# A helical minibinder against a DUF4920 protein

The starting design is a 91-residue minibinder that rests its first and fourth helices against a helix and neighbouring loops of its target, a DUF4920 domain-containing protein from unclassified Bacteroidota. All structures and effects described here come from computational prediction, not measurement, and real binding may differ.

Target sequence: MQKTLYSFIIALVLFSCNNDPRLKLPQTGNYGVTFTADSVLSVKQVAEALIIGDDIPVTVSGTVTQYCKGEGCWLTLKNDDGEDLFIDVKDKAFVLPYNIENKTAIAHGVAKRDTVEGKIQLSVVADGILIK

Starting binder sequence: SRKRRVRREMERVMREFFRKYSSLLLFGRGEYDEEDLEEFVRRMRELAEEGGLDERFEEYLRRFEENFRRAEFSAAHQNFVKAFEYMREVL

Folding the sequences together gives this model.
Amino acid sequence: MQKTLYSFIIALVLFSCNNDPRLKLPQTGNYGVTFTADSVLSVKQVAEALIIGDDIPVTVSGTVTQYCKGEGCWLTLKNDDGEDLFIDVKDKAFVLPYNIENKTAIAHGVAKRDTVEGKIQLSVVADGILIK
Amino acid sequence: SRKRRVRREMERVMREFFRKYSSLLLFGRGEYDEEDLEEFVRRMRELAEEGGLDERFEEYLRRFEENFRRAEFSAAHQNFVKAFEYMREVL
Repeated sequence: MQKTLYSFIIALVLFSCNNDPRLKLPQTGNYGVTFTADSVLSVKQVAEALIIGDDIPVTVSGTVTQYCKGEGCWLTLKNDDGEDLFIDVKDKAFVLPYNIENKTAIAHGVAKRDTVEGKIQLSVVADGILIK
Repeated sequence: SRKRRVRREMERVMREFFRKYSSLLLFGRGEYDEEDLEEFVRRMRELAEEGGLDERFEEYLRRFEENFRRAEFSAAHQNFVKAFEYMREVL
């Protein structure tokens, strides 16, 4: 009875030390809306599309270079030809896991061109992200 | 000025064509109206002459048309972008 109580208490203490729910999020899998990853564009192709177009529905794949360590609401995809592509979680509708650098991510959303402080910024506002 | 007016008109025409055919140019999905392609190319040549654009623009436009007719839509998009950027640089 006393050994069983110690085992139960130790298990409870271990669980109570994990107060950050992002730590429980798997580093791979689908976040947000489930989508079919067909007609997938590279980061370069999205950037080229945004030279002429705007508000373009896309599915984009790339290597994660940075991610939000605070609220978990964005990541960046590697761009060999310029600044990395910013992927924003639409309406902060879901939270991304930690430790996703160098993983492949596929983002489904709307590609946008904005002007911020006189500089053009390219982004995708994603409703779904698949991390591999 | 004439160059500024031509640039604005070429941008409008190119953005309109891209809006209509972005699924083809980006994903290779859909079909196109042959008359739309012919009108686009004709209009671009008229504006290029009016703006005094050189053989470099014509080369991008010619490659774009060839790629488009051959369903080489990734290459068509690249030449479309090159034509757009070059026109904006020189006009």

From the binder's first helix, Arg15 hydrogen bonds to the backbone of target Ile52, while Phe18, Leu26 and Phe27 together cover target Ser39, Leu41, Ala49, Ile52 and Gly53. Binder Arg29, in the following loop, hydrogen bonds to target Ser39. From the fourth helix, His77, Phe80, Phe84 and Glu85 lie along target Glu48, Ala49, Ile51 and Ile52.

## The first helix

What happens with leucine in place of the binder's Phe27? Predicted binding is about the same, and the starting design remains the parent sequence, the best so far on which each trial builds. Leucine touches target Ser39 and Leu41 as the ring does, so these contacts seem not to require an aromatic residue. Binder Arg15 also settles against target Ile52.

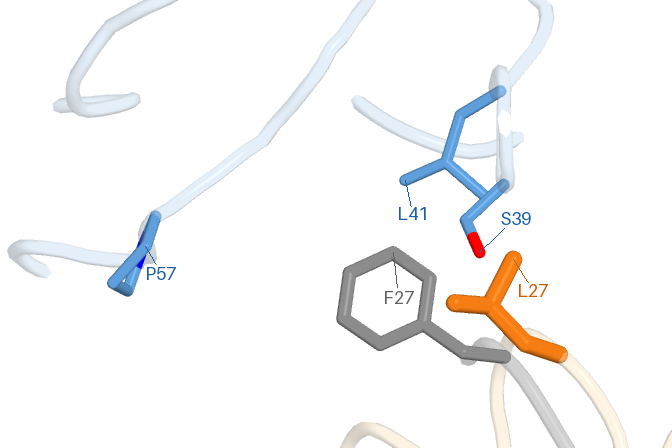
Leucine (orange) in place of Phe27 (gray), with target Ser39, Leu41 and Pro57 in blue. Throughout, dashed lines are the polar contacts of just the one model drawn; some don't hold up in repeat predictions, and the text doesn't count them.

How does methionine in place of the binder's Arg15 fare? The predicted effect is strongly negative. The replacement removes a positive charge near target Arg113, but also the hydrogen bond to the Ile52 backbone, and the binder can no longer be placed reliably. That bond may matter more than the repulsion.

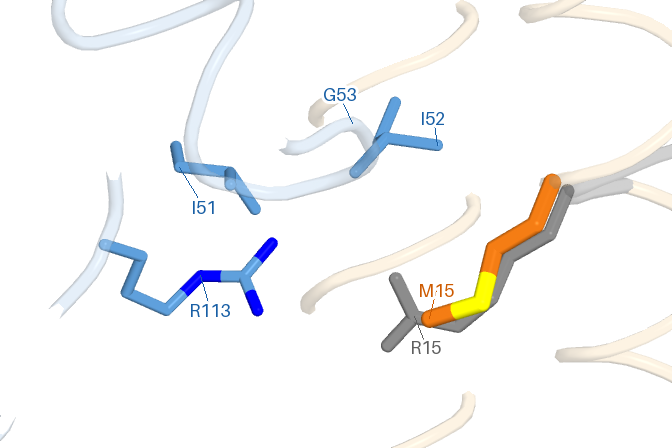
Methionine in place of Arg15, with target Ile51, Ile52, Gly53 and Arg113.

What about tyrosine in place of the binder's Phe27? This is predicted to improve binding greatly, and it enters the parent sequence. The ring still lies against target Ser39 and Leu41, and the added hydroxyl hydrogen bonds to the backbone of Thr59, a likely source of the gain. Binder Leu26 now reaches target Leu41 too.

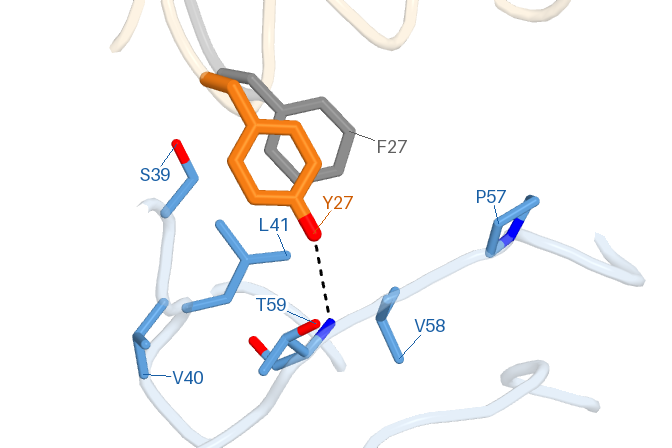
Tyrosine in place of Phe27, with target Ser39, Leu41 and Thr59.

What does asparagine in place of the binder's Arg15 do? It is predicted to impair binding severely, leaving the binder's position uncertain. Arginine both leans on target Ile52 and bonds to its backbone. Asparagine can also donate hydrogen bonds, but is probably too short to do so here.

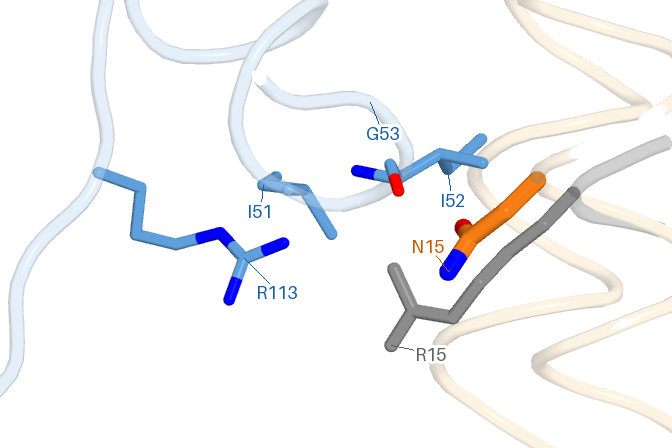
Asparagine in place of Arg15, with target Ile52, Gly53 and Arg113.

## Across the binder's helices

What if the binder has phenylalanine in place of Tyr27, lysine in place of Phe84 and phenylalanine in place of Glu85? Together their predicted effect is strongly negative, and no dependable bound arrangement emerges. The hydroxyl that bonds to target Thr59 is gone, and a charge replaces the ring covering Ile51 and Ile52. Undoing the tyrosine probably contributes, but this trial cannot apportion the loss.

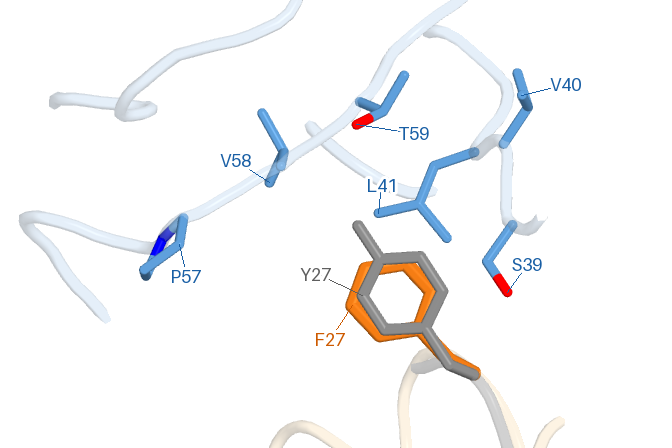
Phenylalanine in place of Tyr27, laid onto the earlier design's pose beside target Ser39, Leu41 and Thr59.

How does the binder fare with valine in place of Phe18, glutamate in place of Tyr27 and leucine in place of Val81? The combination is predicted to impair binding greatly. Phe18 spans target Ala49, Ile52, Gly53 and Ile56, whereas valine reaches only Ile52. Glutamate keeps target Ser39 but loses Leu41 and the Thr59 bond. Leucine preserves Val81's contacts with target Glu48, Ile51 and Ile52, while binder Glu85 leaves Ile51. Thinner packing plausibly explains the loss, though no replacement is isolated.

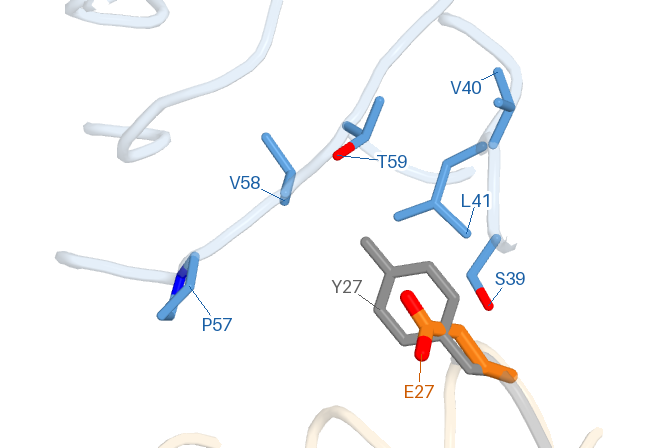
Glutamate in place of Tyr27, with target Ser39, Leu41 and Thr59.

What comes of tryptophan in place of Glu85, on the binder's fourth helix? The predicted effect is negative, and large. Both side chains touch target Ile51, so the contacts do not explain it.

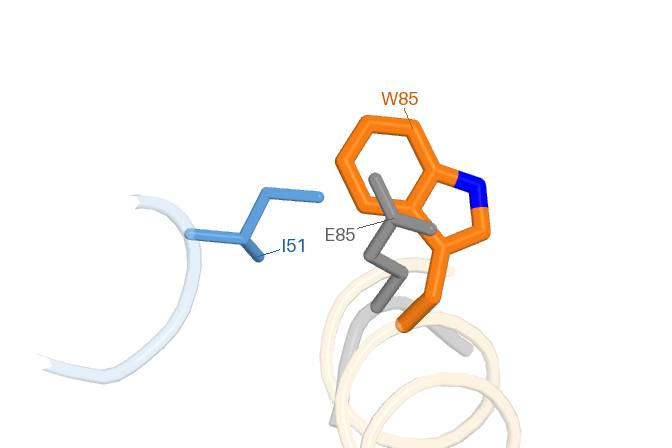
Tryptophan in place of Glu85, with target Ile51.

And arginine in place of Glu59, on the binder's third helix? The predicted effect is roughly neutral, and the parent sequence stays as it is. Neither residue makes lasting contact with the target, which probably explains why reversing the charge matters little.

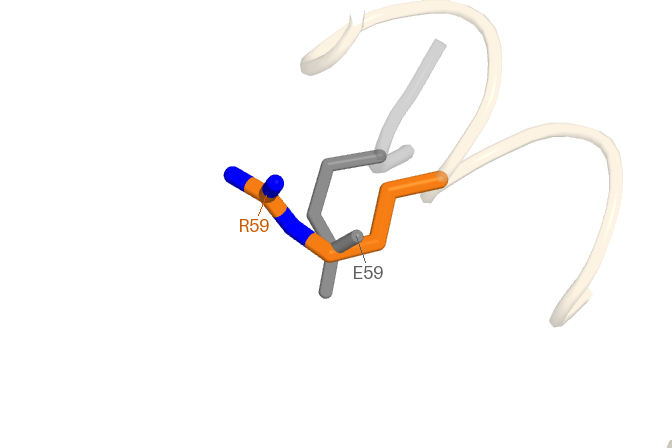
Arginine in place of Glu59, with no target residue near enough to draw.

What follows from giving the binder phenylalanine in place of Arg15, leucine in place of Tyr27 and lysine in place of Arg29? This set is predicted to impair binding severely, with no reliable placement on the target. It removes the side chains that bond to the backbones of target Ile52 and Thr59. Those losses seem likelier causes than the change at binder Arg29, which only grazes target Ser39 in the parent sequence, but the effects cannot be separated.

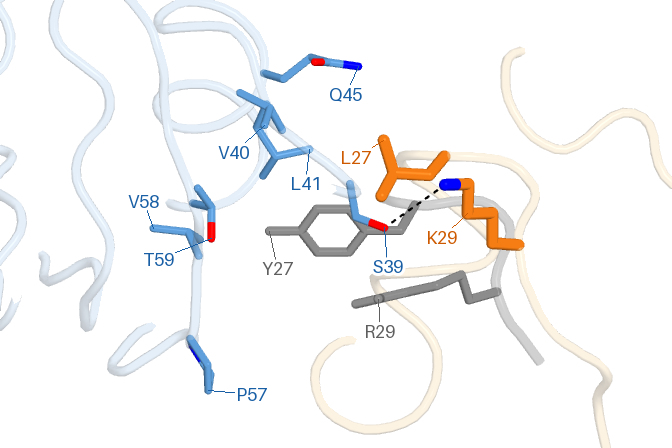
Leucine in place of Tyr27 and lysine in place of Arg29, with target Ser39, Leu41, Gln45 and Thr59.

How does tyrosine in place of the binder's Arg15 compare? Its predicted effect is strongly negative. The ring merely brushes target Ile52 and Gly53, and the backbone hydrogen bond disappears. A hydroxyl on a rigid ring apparently cannot stand in for arginine's long, flexible donor.

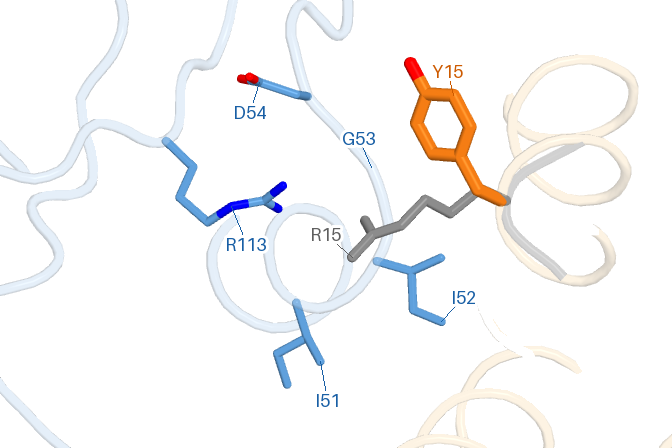
Tyrosine in place of Arg15, with target Ile52, Gly53, Asp54 and Arg113.

## Around the target's Ala49

What happens with lysine in place of Leu26, on the binder's first helix? The replacement is predicted to impair binding greatly, and the bound position becomes uncertain. Leucine sits against target Leu41 and Ala49, a nonpolar patch where burying a charge is likely to be costly.

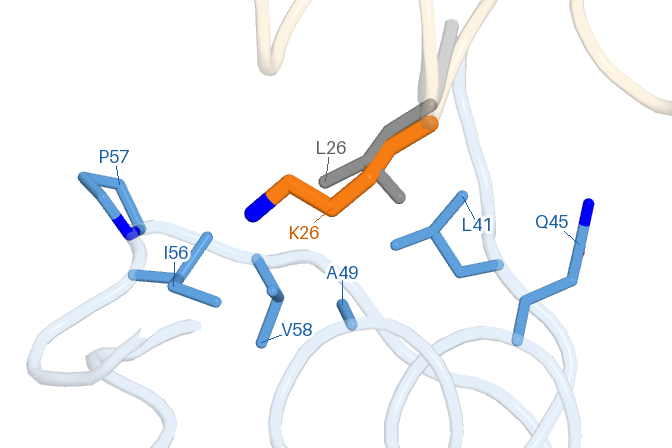
Lysine in place of Leu26, laid onto the earlier design's pose beside target Leu41, Ala49 and Ile56.

What about phenylalanine in place of His77, on the binder's fourth helix? The predicted effect is positive, and the replacement is carried forward. Both rings lie against target Glu48 and Ala49. With the partners unchanged, one possible reason is that the less polar ring better suits alanine's methyl group and glutamate's hydrocarbon stem.

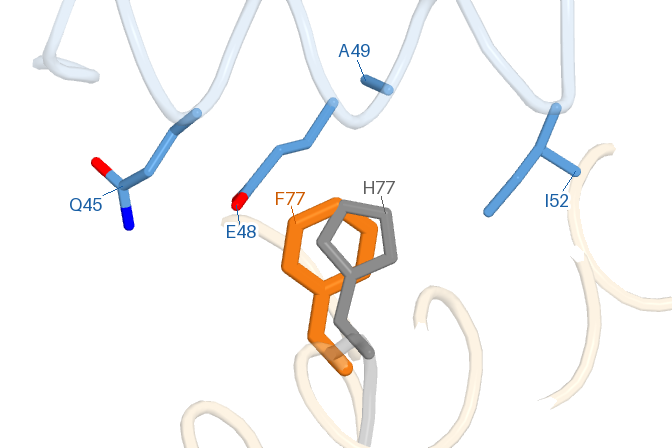
Phenylalanine in place of His77, with target Gln45, Glu48, Ala49 and Ile52.

What does tyrosine in place of the binder's Phe18 do? It is predicted to impair binding sharply. The ring keeps target Ile52 but loses Ala49, Gly53 and Ile56, suggesting that a hydroxyl fits poorly in this nonpolar site. Binder Arg29 gains a hydrogen bond to target Ser39, and binder Val81 a contact with Ile52, without making up the difference.

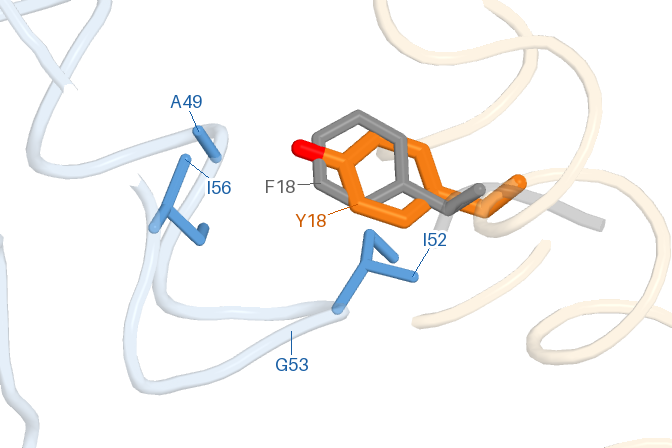
Tyrosine in place of Phe18, with target Ala49, Ile52, Gly53 and Ile56.

## The fourth helix

How does glutamate in place of the binder's Gln78 fare? Predicted binding is essentially unchanged, so the replacement is not kept. Although the position adjoins binder Phe77, neither side chain consistently touches the target.

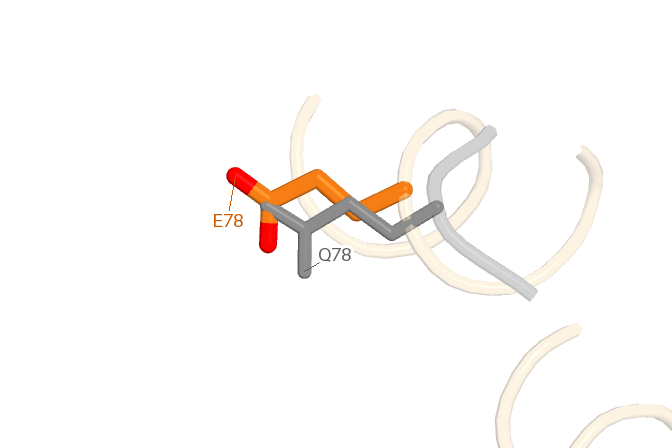
Glutamate in place of Gln78, with no target residue close enough to show.

What if the binder takes threonine in place of Ser23, methionine in place of Phe80 and lysine in place of Glu85? Together they are predicted to improve binding, and all three join the parent sequence. Position 23, on the first helix, has no steady target contact before or after. Met80 keeps the contact with target Ile52, and Lys85 the one with Ile51. The contacts leave the gain unexplained, and no single replacement can be credited.

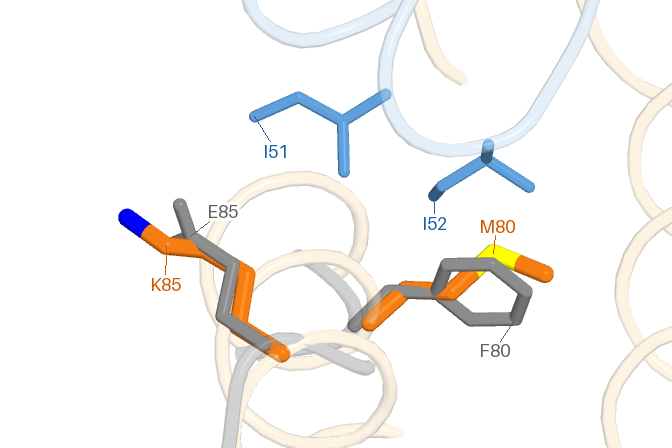
Methionine in place of Phe80 and lysine in place of Glu85, with target Ile51 and Ile52.

## Between the target's Leu41 and Ala49

What comes of valine in place of the binder's Leu26? The predicted effect is strongly negative. Valine touches target Leu41 but loses Ala49, probably because it is too short to bridge them. A new hydrogen bond from binder Tyr27 to the backbone of target Pro57 does not compensate.

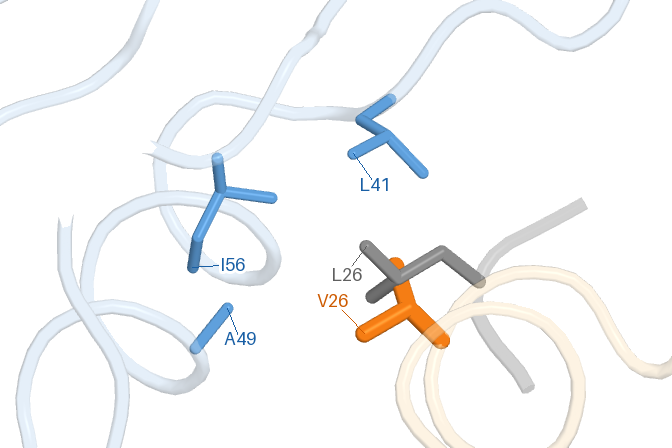
Valine in place of Leu26, with target Leu41, Ala49 and Ile56.

How does methionine in place of the binder's Leu26 compare? It is predicted to impair binding, though less than valine, and is not kept. Methionine retains target Leu41 and Ala49 and adds Ile56, so lost partners are not the explanation. Leucine's branched shape may simply fit better.

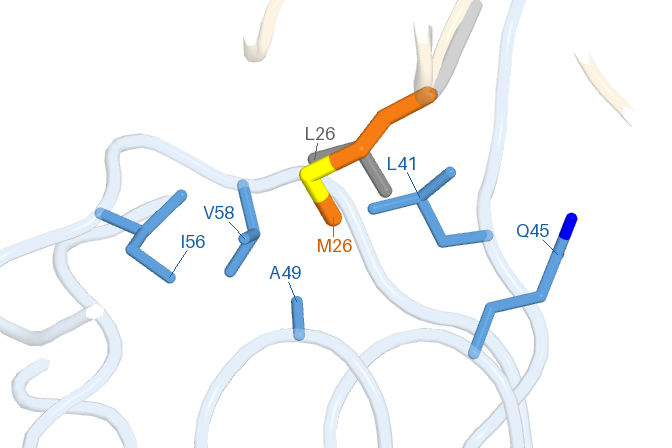
Methionine in place of Leu26, with target Leu41, Ala49 and Ile56.

## The whole interface

The best design has threonine in place of Ser23, tyrosine in place of Phe27, phenylalanine in place of His77, methionine in place of Phe80 and lysine in place of Glu85. Together these are predicted to improve binding greatly over the start, and the interface is modelled with confidence.

Final binder sequence: SRKRRVRREMERVMREFFRKYSTLLLYGRGEYDEEDLEEFVRRMRELAEEGGLDERFEEYLRRFEENFRRAEFSAAFQNMVKAFKYMREVL

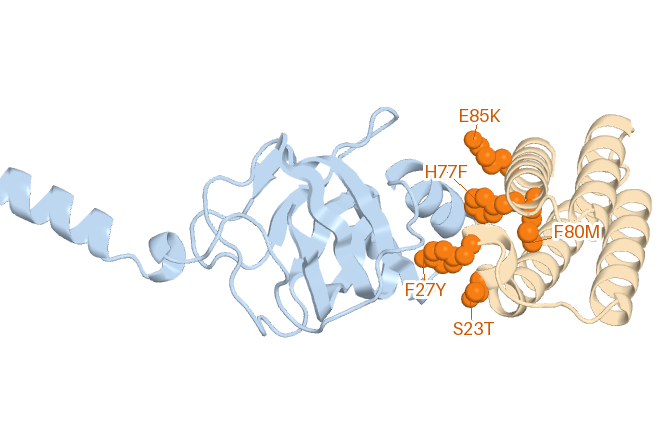
The final complex, with the target pale blue, the binder pale orange and side chains that differ from the start as orange spheres.

What does this target want from a binder? The predictions favor nonpolar packing flanked by hydrogen bonds to the target's backbone. On the binder's first helix, that means arginine at 15 bonding to target Ile52, and tyrosine at 27 bonding to target Thr59 while covering Ser39, Val40 and Leu41. Between them, phenylalanine at 18 spreads over target Ala49, Ile52, Gly53 and Ile56, and leucine at 26 bridges Leu41 and Ala49. Binder Arg29 forms a salt bridge with target Asp38 in the final model, though its contribution is not tested alone.

On the binder's fourth helix, the predictions favor phenylalanine at 77 against target Glu48 and Ala49. Binder Met80, Val81, Phe84 and Lys85 complete the cover of target Glu48, Ile51 and Ile52, with less evidence for each individually. The predictions argue against giving up either backbone hydrogen bond, adding a hydroxyl at binder position 18, placing a charged, shorter or more flexible side chain at 26, or putting tryptophan at 85.